# Reading a nanobody interface: variants against a CLSI-I-like subtilisin inhibitor

The target, a CLSI-I-like subtilisin inhibitor from Malvales (possibly one domain of it): MAENQHSQPSEKQPGESTDSTPVLPRTYGSLLGSNTPPKMEWPELVGLTPAEAETKIKEDMPRVHIQVVQANSFVTMDFNQGRVRLFLDPSGKVQRLPRIG

The starting binder, a 121-residue nanobody: EVQLVESGGRLVRTGGSLRLSCAASGDTFSIYSVGWFRQAPGKEREVVAEIYPRYGVTWHADFVKGRFTISRDNAKNTVYLQMNSLKPEDTAVYYCAAETYDNASGEYDHWGQGTQVTVSS

Backbone model:
């Protein structure tokens, strides 16, 4: 894990600083695991099958809901912090970069 | 505001090659993804290739795989579509489009004007 010692959020999530840089990556000293930003995107999954992609996403976020979206299907225009959509191409492989939302 | 301008479309012979450019201006650091689309007369617009410039990750539709390549030059804020082994069925207006970070729904919300590619027998 590369050192990511940019601005630090407080070690208490409810105690999040109200200063001008709320995503303070420089807070690494007090919360070792929390110095790594939460994974929100999976660029490495483009081109994989939905089964392979789901497996890897669940390794990172076991409680996330995965919505598989077939080619040319419509989706709601909402944002959901507990969901990752897998948009498939016509051959059934992941087309769009998977991300939280 | 993001603005996209395509260039490079022209008449080429079957088997020929062409490179399209999509120059981005304005708030270019807000761009999350860029896609090339095409629309032939009487047909629906279809996605050809996509790139996530920050990551360099690409996707190509099967009907162009091995013939077309999307790429980027982040220093120039430009995305390219290299088109090789062109066929008459590649004749279309080609559009570039961008999705910004503020639109996480997967929809492209900024579009260029289009550039005409015509492939003759």
């Amino acid at each position: 894990m590369a050192e990511n010692q940019h601005s630090q959020p407080s070690e208490k999530q409810p105690g999040e600083s109200t200063d001008s840089t709320p995503v303070l990556p420089r807070t690494y000293g007090s919360l070792l695991g929390s110095n790594t930003p939460p994974k929100m995107e999976w660029p490495e999954l483009v081109g994989l099958t939905p089964a392979e992609a789901e497996t890897k996403i669940k390794e990172d976020m076991p409680r996330v809901h995965i919505q598989v979206v077939q080619a040319n299907s419509f989706v709601t225009m909402d944002f959901n912090q507990g969901r990752v959509r897998l948009f498939l191409d016509p051959s059934g492989k992941v087309q769009r970069l998977p991300r939280i939302g | 505001e993001v603005q996209l301008v395509e260039s490079g479309g022209r008449l080429v012979r079957t088997g020929g090659s062409l490179r399209l450019s999509c120059a981005a201006s304005g708030d270019t650091f807000s761009i999350y993804s860029v896609g090339w689309f095409r629309q032939a007369p009487g047909k629906e617009r279809e996605v050809v290739a996509e790139i996530y410039p920050r990551y360099g990750v690409t996707w190509h539709a099967d009907f162009v795989k091995g013939r077309f390549t999307i790429s980027r030059d982040n220093a120039k804020n430009t995305v390219y579509l290299q088109m090789n082994s062109l066929k008459p069925e590649d004749t279309a207006v080609y559009y570039c489009a961008a999705e910004t970070y503020d639109n996480a729904s997967g929809e492209y919300d900024h579009w260029g004007q289009g550039t005409q590619v015509t492939v003759s027998s």

The site consists mostly of target loops, including Glu41, Val46, Asp89, Gln95, Arg96, Leu97 and Arg99, along with Pro43 in a helix. The nanobody meets it with its three binding loops, CDR1, CDR2 and CDR3. Residues are numbered sequentially along each chain, not by an antibody scheme.

All structures and binding changes here are computed by a model, not measured. Each variant is compared with the parent sequence, meaning the best design up to that point.

## 1. Glu107 to Met

The binder's Glu107, in CDR3, has no steady contact with the target. What happens when methionine replaces it?

Result: The mutation is expected to reduce affinity sharply. The model cannot place the variant with confidence, and the contacts do not explain the loss.

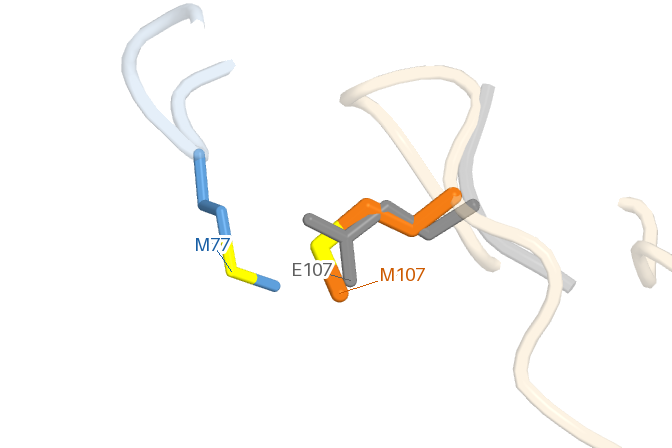
Glu107 to Met near target Met77, with the old side chain in gray, the new one in orange and target residues in blue. The close-ups each come from a single predicted structure, whose polar contacts are dashed; the text goes by what most predictions agree on, which may be fewer bonds.

## 2. Glu107 to Leu

How does branched, nonpolar leucine fare in place of the same glutamate?

Result: This variant is expected to be a weaker binder. Its position on the target is also uncertain.

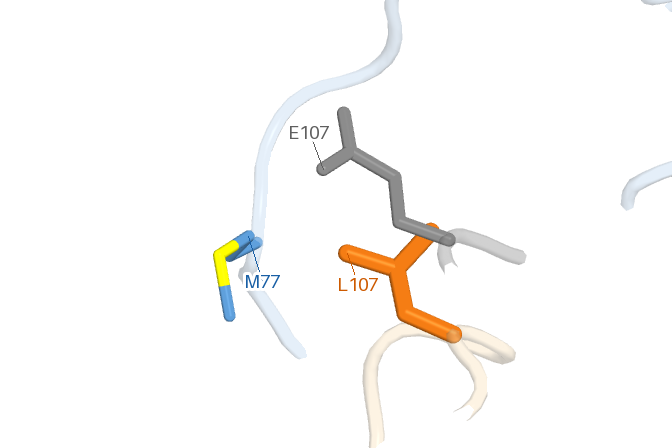
Glu107 to Leu, shown with target Met77.

## 3. Glu107 to Tyr

What if Glu107 becomes an aromatic tyrosine?

Result: By the model, the variant is much less likely to bind, and no reliable pose emerges. All three replacements remove a negative charge, which may matter for the loop's shape or for attraction to the site's arginines.

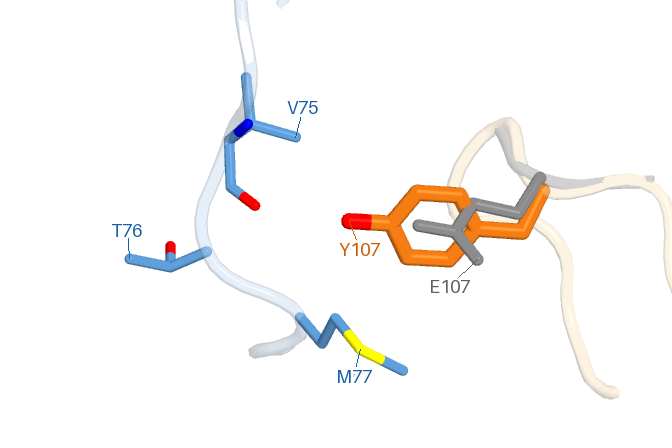
Glu107 to Tyr, laid onto the parent's pose, with target Val75, Thr76 and Met77.

## 4. Glu99 to Trp

Glu99 in CDR3 forms salt bridges with target Arg96 and Arg99. What does a bulky, neutral tryptophan do here?

Result: Affinity is expected to stay about the same, and Glu99 is kept. Trp99 rests against Arg96, which loses its hydrogen bonds to binder Ser33 and Tyr52 and its salt bridge to binder Glu50. Contact between the ring and the arginine may offset these losses.

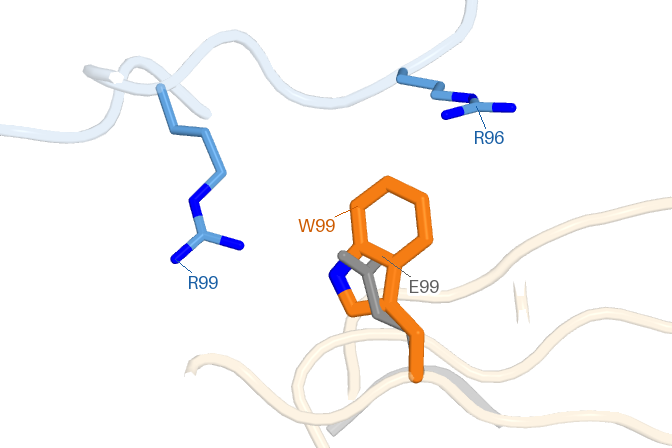
Glu99 to Trp, shown with target Arg96 and Arg99.

## 5. Tyr32 to Asp

Tyr32 in CDR1 hydrogen-bonds to target Glu41 and lies against both Glu41 and Arg99. How does a short, acidic aspartate compare?

Result: The mutation is expected to enhance affinity, and this variant becomes the parent sequence. Asp32 forms a salt bridge with Arg99. The pose shifts, costing binder Glu99 its bridge to Arg99 and binder Gly106 its backbone hydrogen bond to Arg96. The new charge pair probably suits Arg99 well enough to outweigh what is lost.

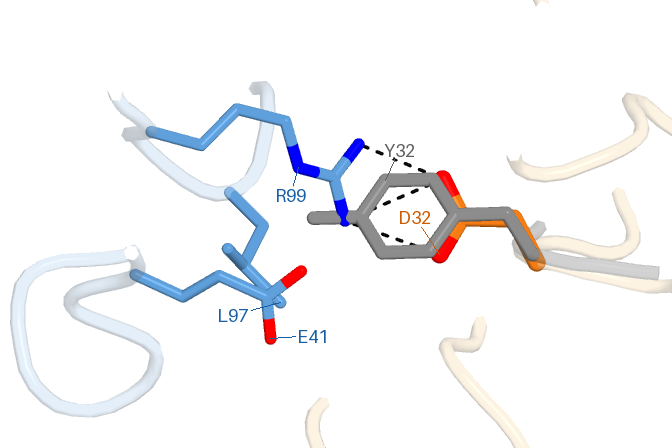
Tyr32 to Asp, shown with target Glu41, Leu97 and Arg99.

## 6. Tyr108 to Phe

Tyr108 in CDR3 sits against target Arg96. What follows when phenylalanine keeps the ring but omits the hydroxyl?

Result: A weaker binder is expected. Phe108 only grazes Arg96, and binder Glu50 loses its hydrogen bond to target Gln95. The hydroxyl may help position the ring and its neighbors.

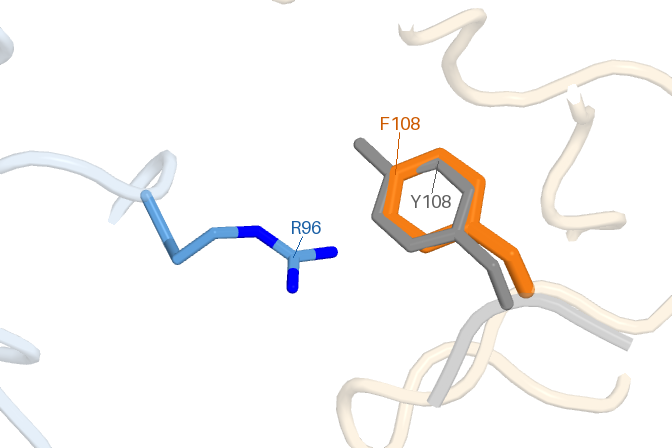
Tyr108 to Phe, shown with target Arg96.

## 7. Ser33 to Val

Ser33 in CDR1 hydrogen-bonds to target Arg96 in the starting design but only brushes it in the current parent sequence. What does valine change?

Result: The variant is more likely to bind, by the model, and becomes the parent sequence, carrying both Asp32 and Val33. Valine also makes only slight contact with Arg96, while the pose shifts and binder Glu50 loses its salt bridge to that arginine. The contacts do not account for the gain, though a branched side chain might steady the loop.

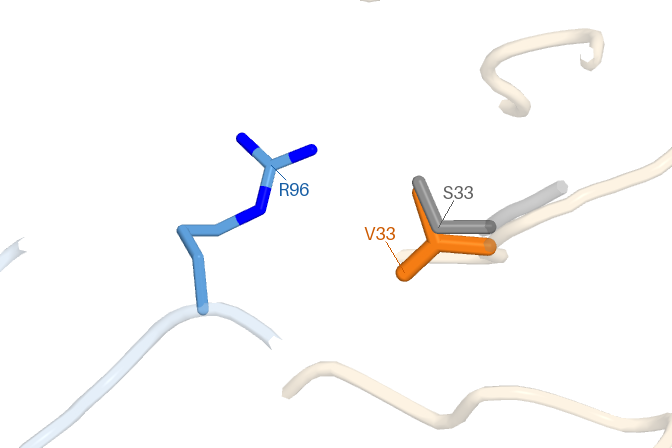
Ser33 to Val, shown with target Arg96.

## 8. Tyr52 to Ala

Tyr52 in CDR2 hydrogen-bonds to target Arg96 and to the backbone of Leu97, and it also presses against Leu97. What is the effect of alanine here?

Result: A large drop in affinity is expected, and the model finds no dependable placement. The likely reason is that a methyl group supplies neither the hydrogen bonds nor the broad surface of tyrosine.

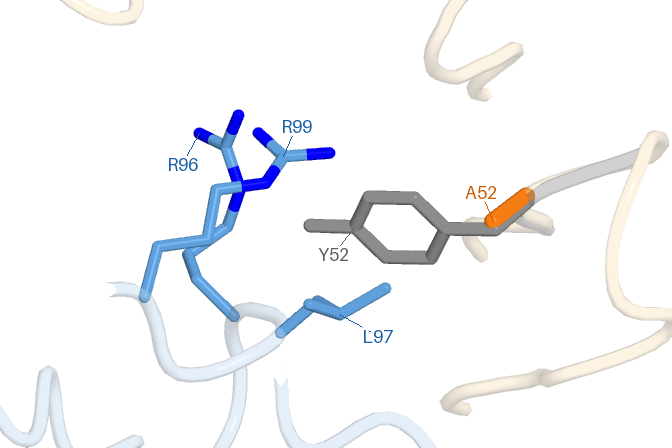
Tyr52 to Ala, laid onto the parent's pose, with target Arg96, Leu97 and Arg99.

## 9. Tyr101 to Gly

Tyr101 in CDR3 makes glancing contact with target Arg99. What if glycine takes its place, leaving no side chain?

Result: The variant is about as likely to bind as the parent sequence, by the model, and is not carried forward. The pose shifts, and Gly101 has no steady target contact. The ring seems to contribute little.

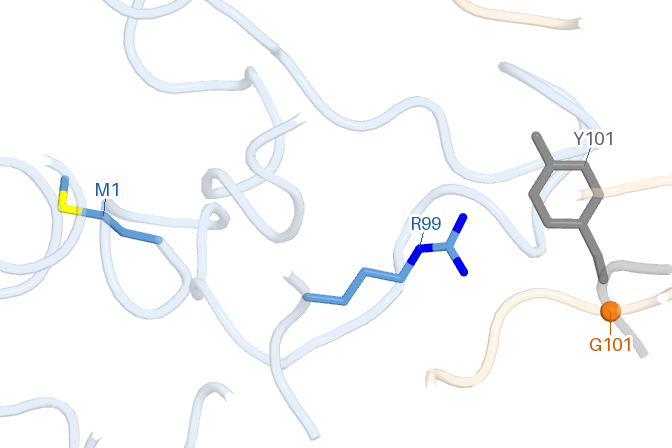
Tyr101 to Gly, shown with target Met1 and Arg99.

## 10. Tyr52 to Arg

How does long, positively charged arginine fare in place of Tyr52, the partner of target Arg96 and Leu97?

Result: This variant is expected to be a much weaker binder, with no trustworthy pose. Repulsion from Arg96 may contribute, but alanine also fares badly, so losing tyrosine's ring and hydroxyl is the likelier shared cause.

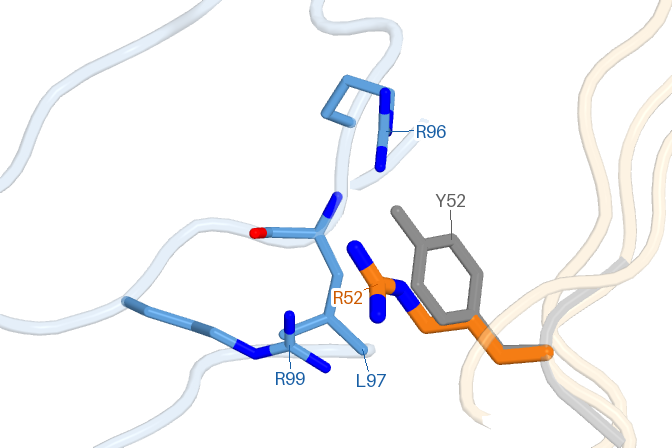
Tyr52 to Arg, laid onto the parent's pose, with target Arg96, Leu97 and Arg99.

## 11. Tyr55 to Ser

Tyr55 in CDR2 hydrogen-bonds to target Glu41 and lies against Pro43 and Leu97. What happens with serine, which carries its hydroxyl on a shorter side chain?

Result: The model rates the variant far less likely to bind and cannot settle on its placement. Serine is probably too short to reach Glu41 or cover the nonpolar patch beside it.

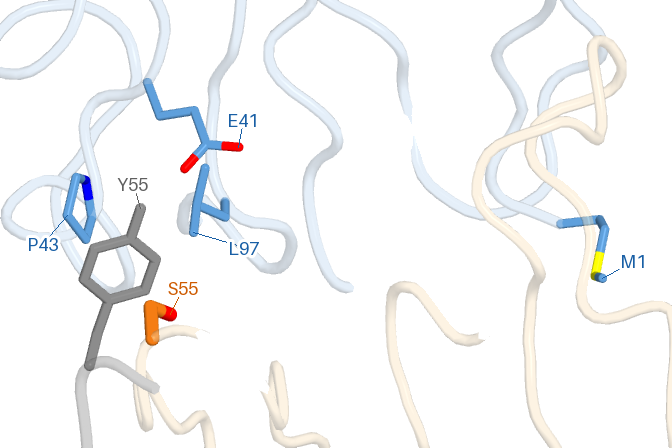
Tyr55 to Ser, shown with target Met1, Glu41, Pro43 and Leu97.

## 12. Glu50 to Arg

Glu50 in CDR2 hydrogen-bonds to target Gln95. What does reversing its charge with arginine do?

Result: The mutation is expected to reduce affinity greatly, and the binding pose becomes uncertain. A longer, positive side chain plausibly disrupts the bond to Gln95 and repels nearby Arg96.

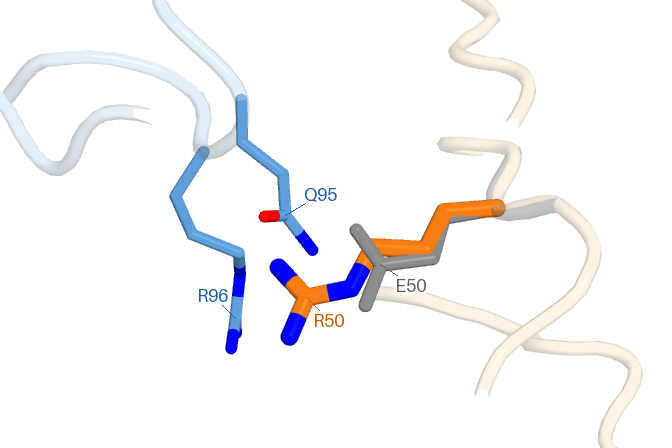
Glu50 to Arg, laid onto the parent's pose, with target Gln95 and Arg96.

## 13. Glu99 to Trp

With Asp32 and Val33 in the binder, Glu99 forms a salt bridge only with target Arg96. How does tryptophan fare in this setting?

Result: Here a much weaker binder is expected. Trp99 again rests against Arg96, the pose shifts, and binder Tyr52 loses its hydrogen bond to that arginine. The same mutation is neutral in variant 4, and the contacts do not fully explain the difference. The newer pose may depend more on Glu99 to hold Arg96.

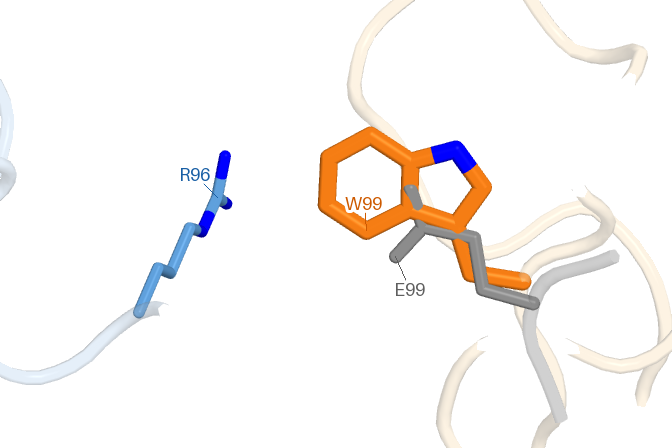
Glu99 to Trp, shown with target Arg96.

## 14. Tyr101 to Met

What if flexible methionine replaces Tyr101, which just skims target Arg99?

Result: Expected affinity is essentially unchanged, so the parent sequence stays. The pose shifts, and Met101 finds no lasting partner on the target, suggesting a peripheral position.

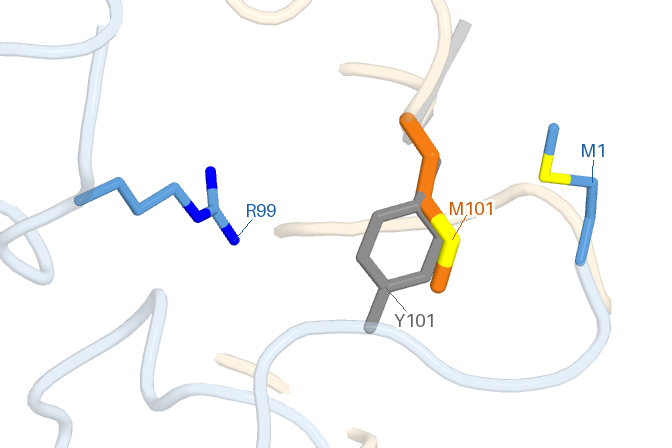
Tyr101 to Met, shown with target Met1 and Arg99.

## 15. Ser105 to Gly

Ser105 in CDR3 lightly contacts target Met77. What does glycine, with its freer backbone, do here?

Result: The variant is expected to bind about equally well and is not adopted. The pose shifts, but Gly105 still brushes Met77, so the serine hydroxyl appears to add little.

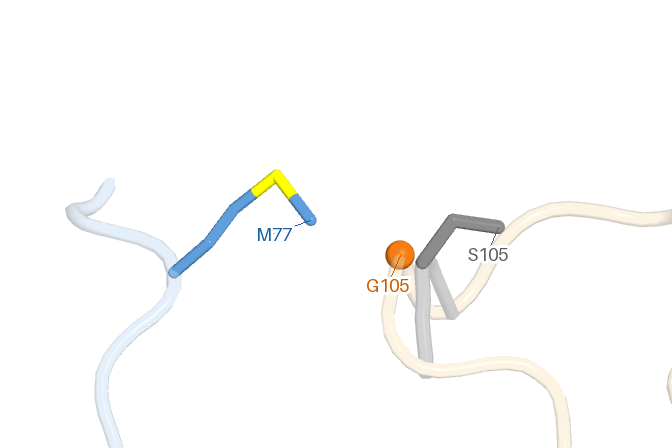
Ser105 to Gly, shown with target Met77.

## 16. Tyr101 to Leu

How does leucine compare with Tyr101 and its faint contact with target Arg99?

Result: By the model, binding is about as likely as before, and Tyr101 remains. The pose shifts, and Leu101 makes no steady target contact. Similar outcomes for glycine, methionine and leucine suggest that side-chain size matters little here.

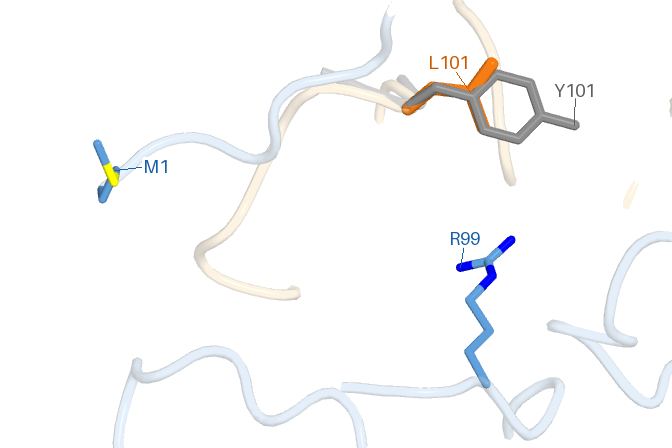
Tyr101 to Leu, shown with target Met1 and Arg99.

## What this target wants from a binder

The best design is variant 7, which combines Tyr32 to Asp with Ser33 to Val: EVQLVESGGRLVRTGGSLRLSCAASGDTFSIDVVGWFRQAPGKEREVVAEIYPRYGVTWHADFVKGRFTISRDNAKNTVYLQMNSLKPEDTAVYYCAAETYDNASGEYDHWGQGTQVTVSS

It is expected to be a much stronger binder than the starting design, although its interface is predicted with only moderate confidence.

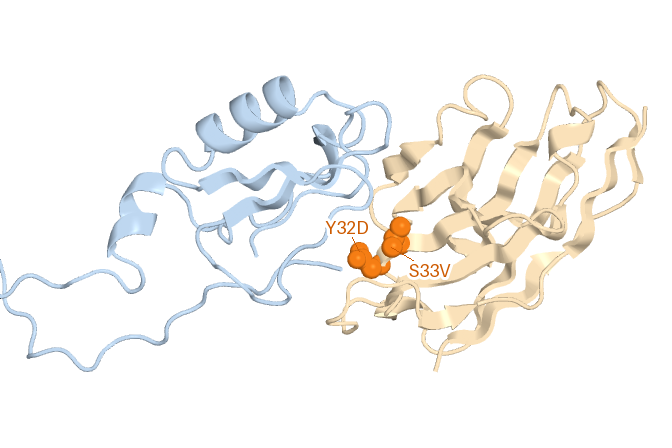
The whole final complex, with the target in pale blue, the binder in pale orange and the changed side chains, Asp32 and Val33, as orange spheres.

The predictions favor acidic binder residues facing the target's arginines, with Asp32 paired to Arg99 and Glu99 to Arg96. In CDR2 they favor Glu50 for its hydrogen bond to target Gln95, and tyrosines that combine hydrogen bonding with nonpolar contact: Tyr52 at Arg96 and Leu97, and Tyr55 at Glu41, Pro43 and Leu97. Binder Val57, against Pro43 and Val46, and Trp59, against Asp89 and Gln95, complete the interface, though no variant tests them.

Outside these main contacts, the model prefers valine to serine at binder position 33, tyrosine to phenylalanine at 108, and glutamate at 107 to every replacement tried. Positions 101 and 105 tolerate the tested mutations without gain.

The predictions argue against replacing either of these CDR2 tyrosines, putting arginine at position 50, or placing a large uncharged residue at 107. They also disfavor tryptophan at 99 once Asp32 and Val33 are present, showing that a mutation tolerated in one parent sequence can be costly in another.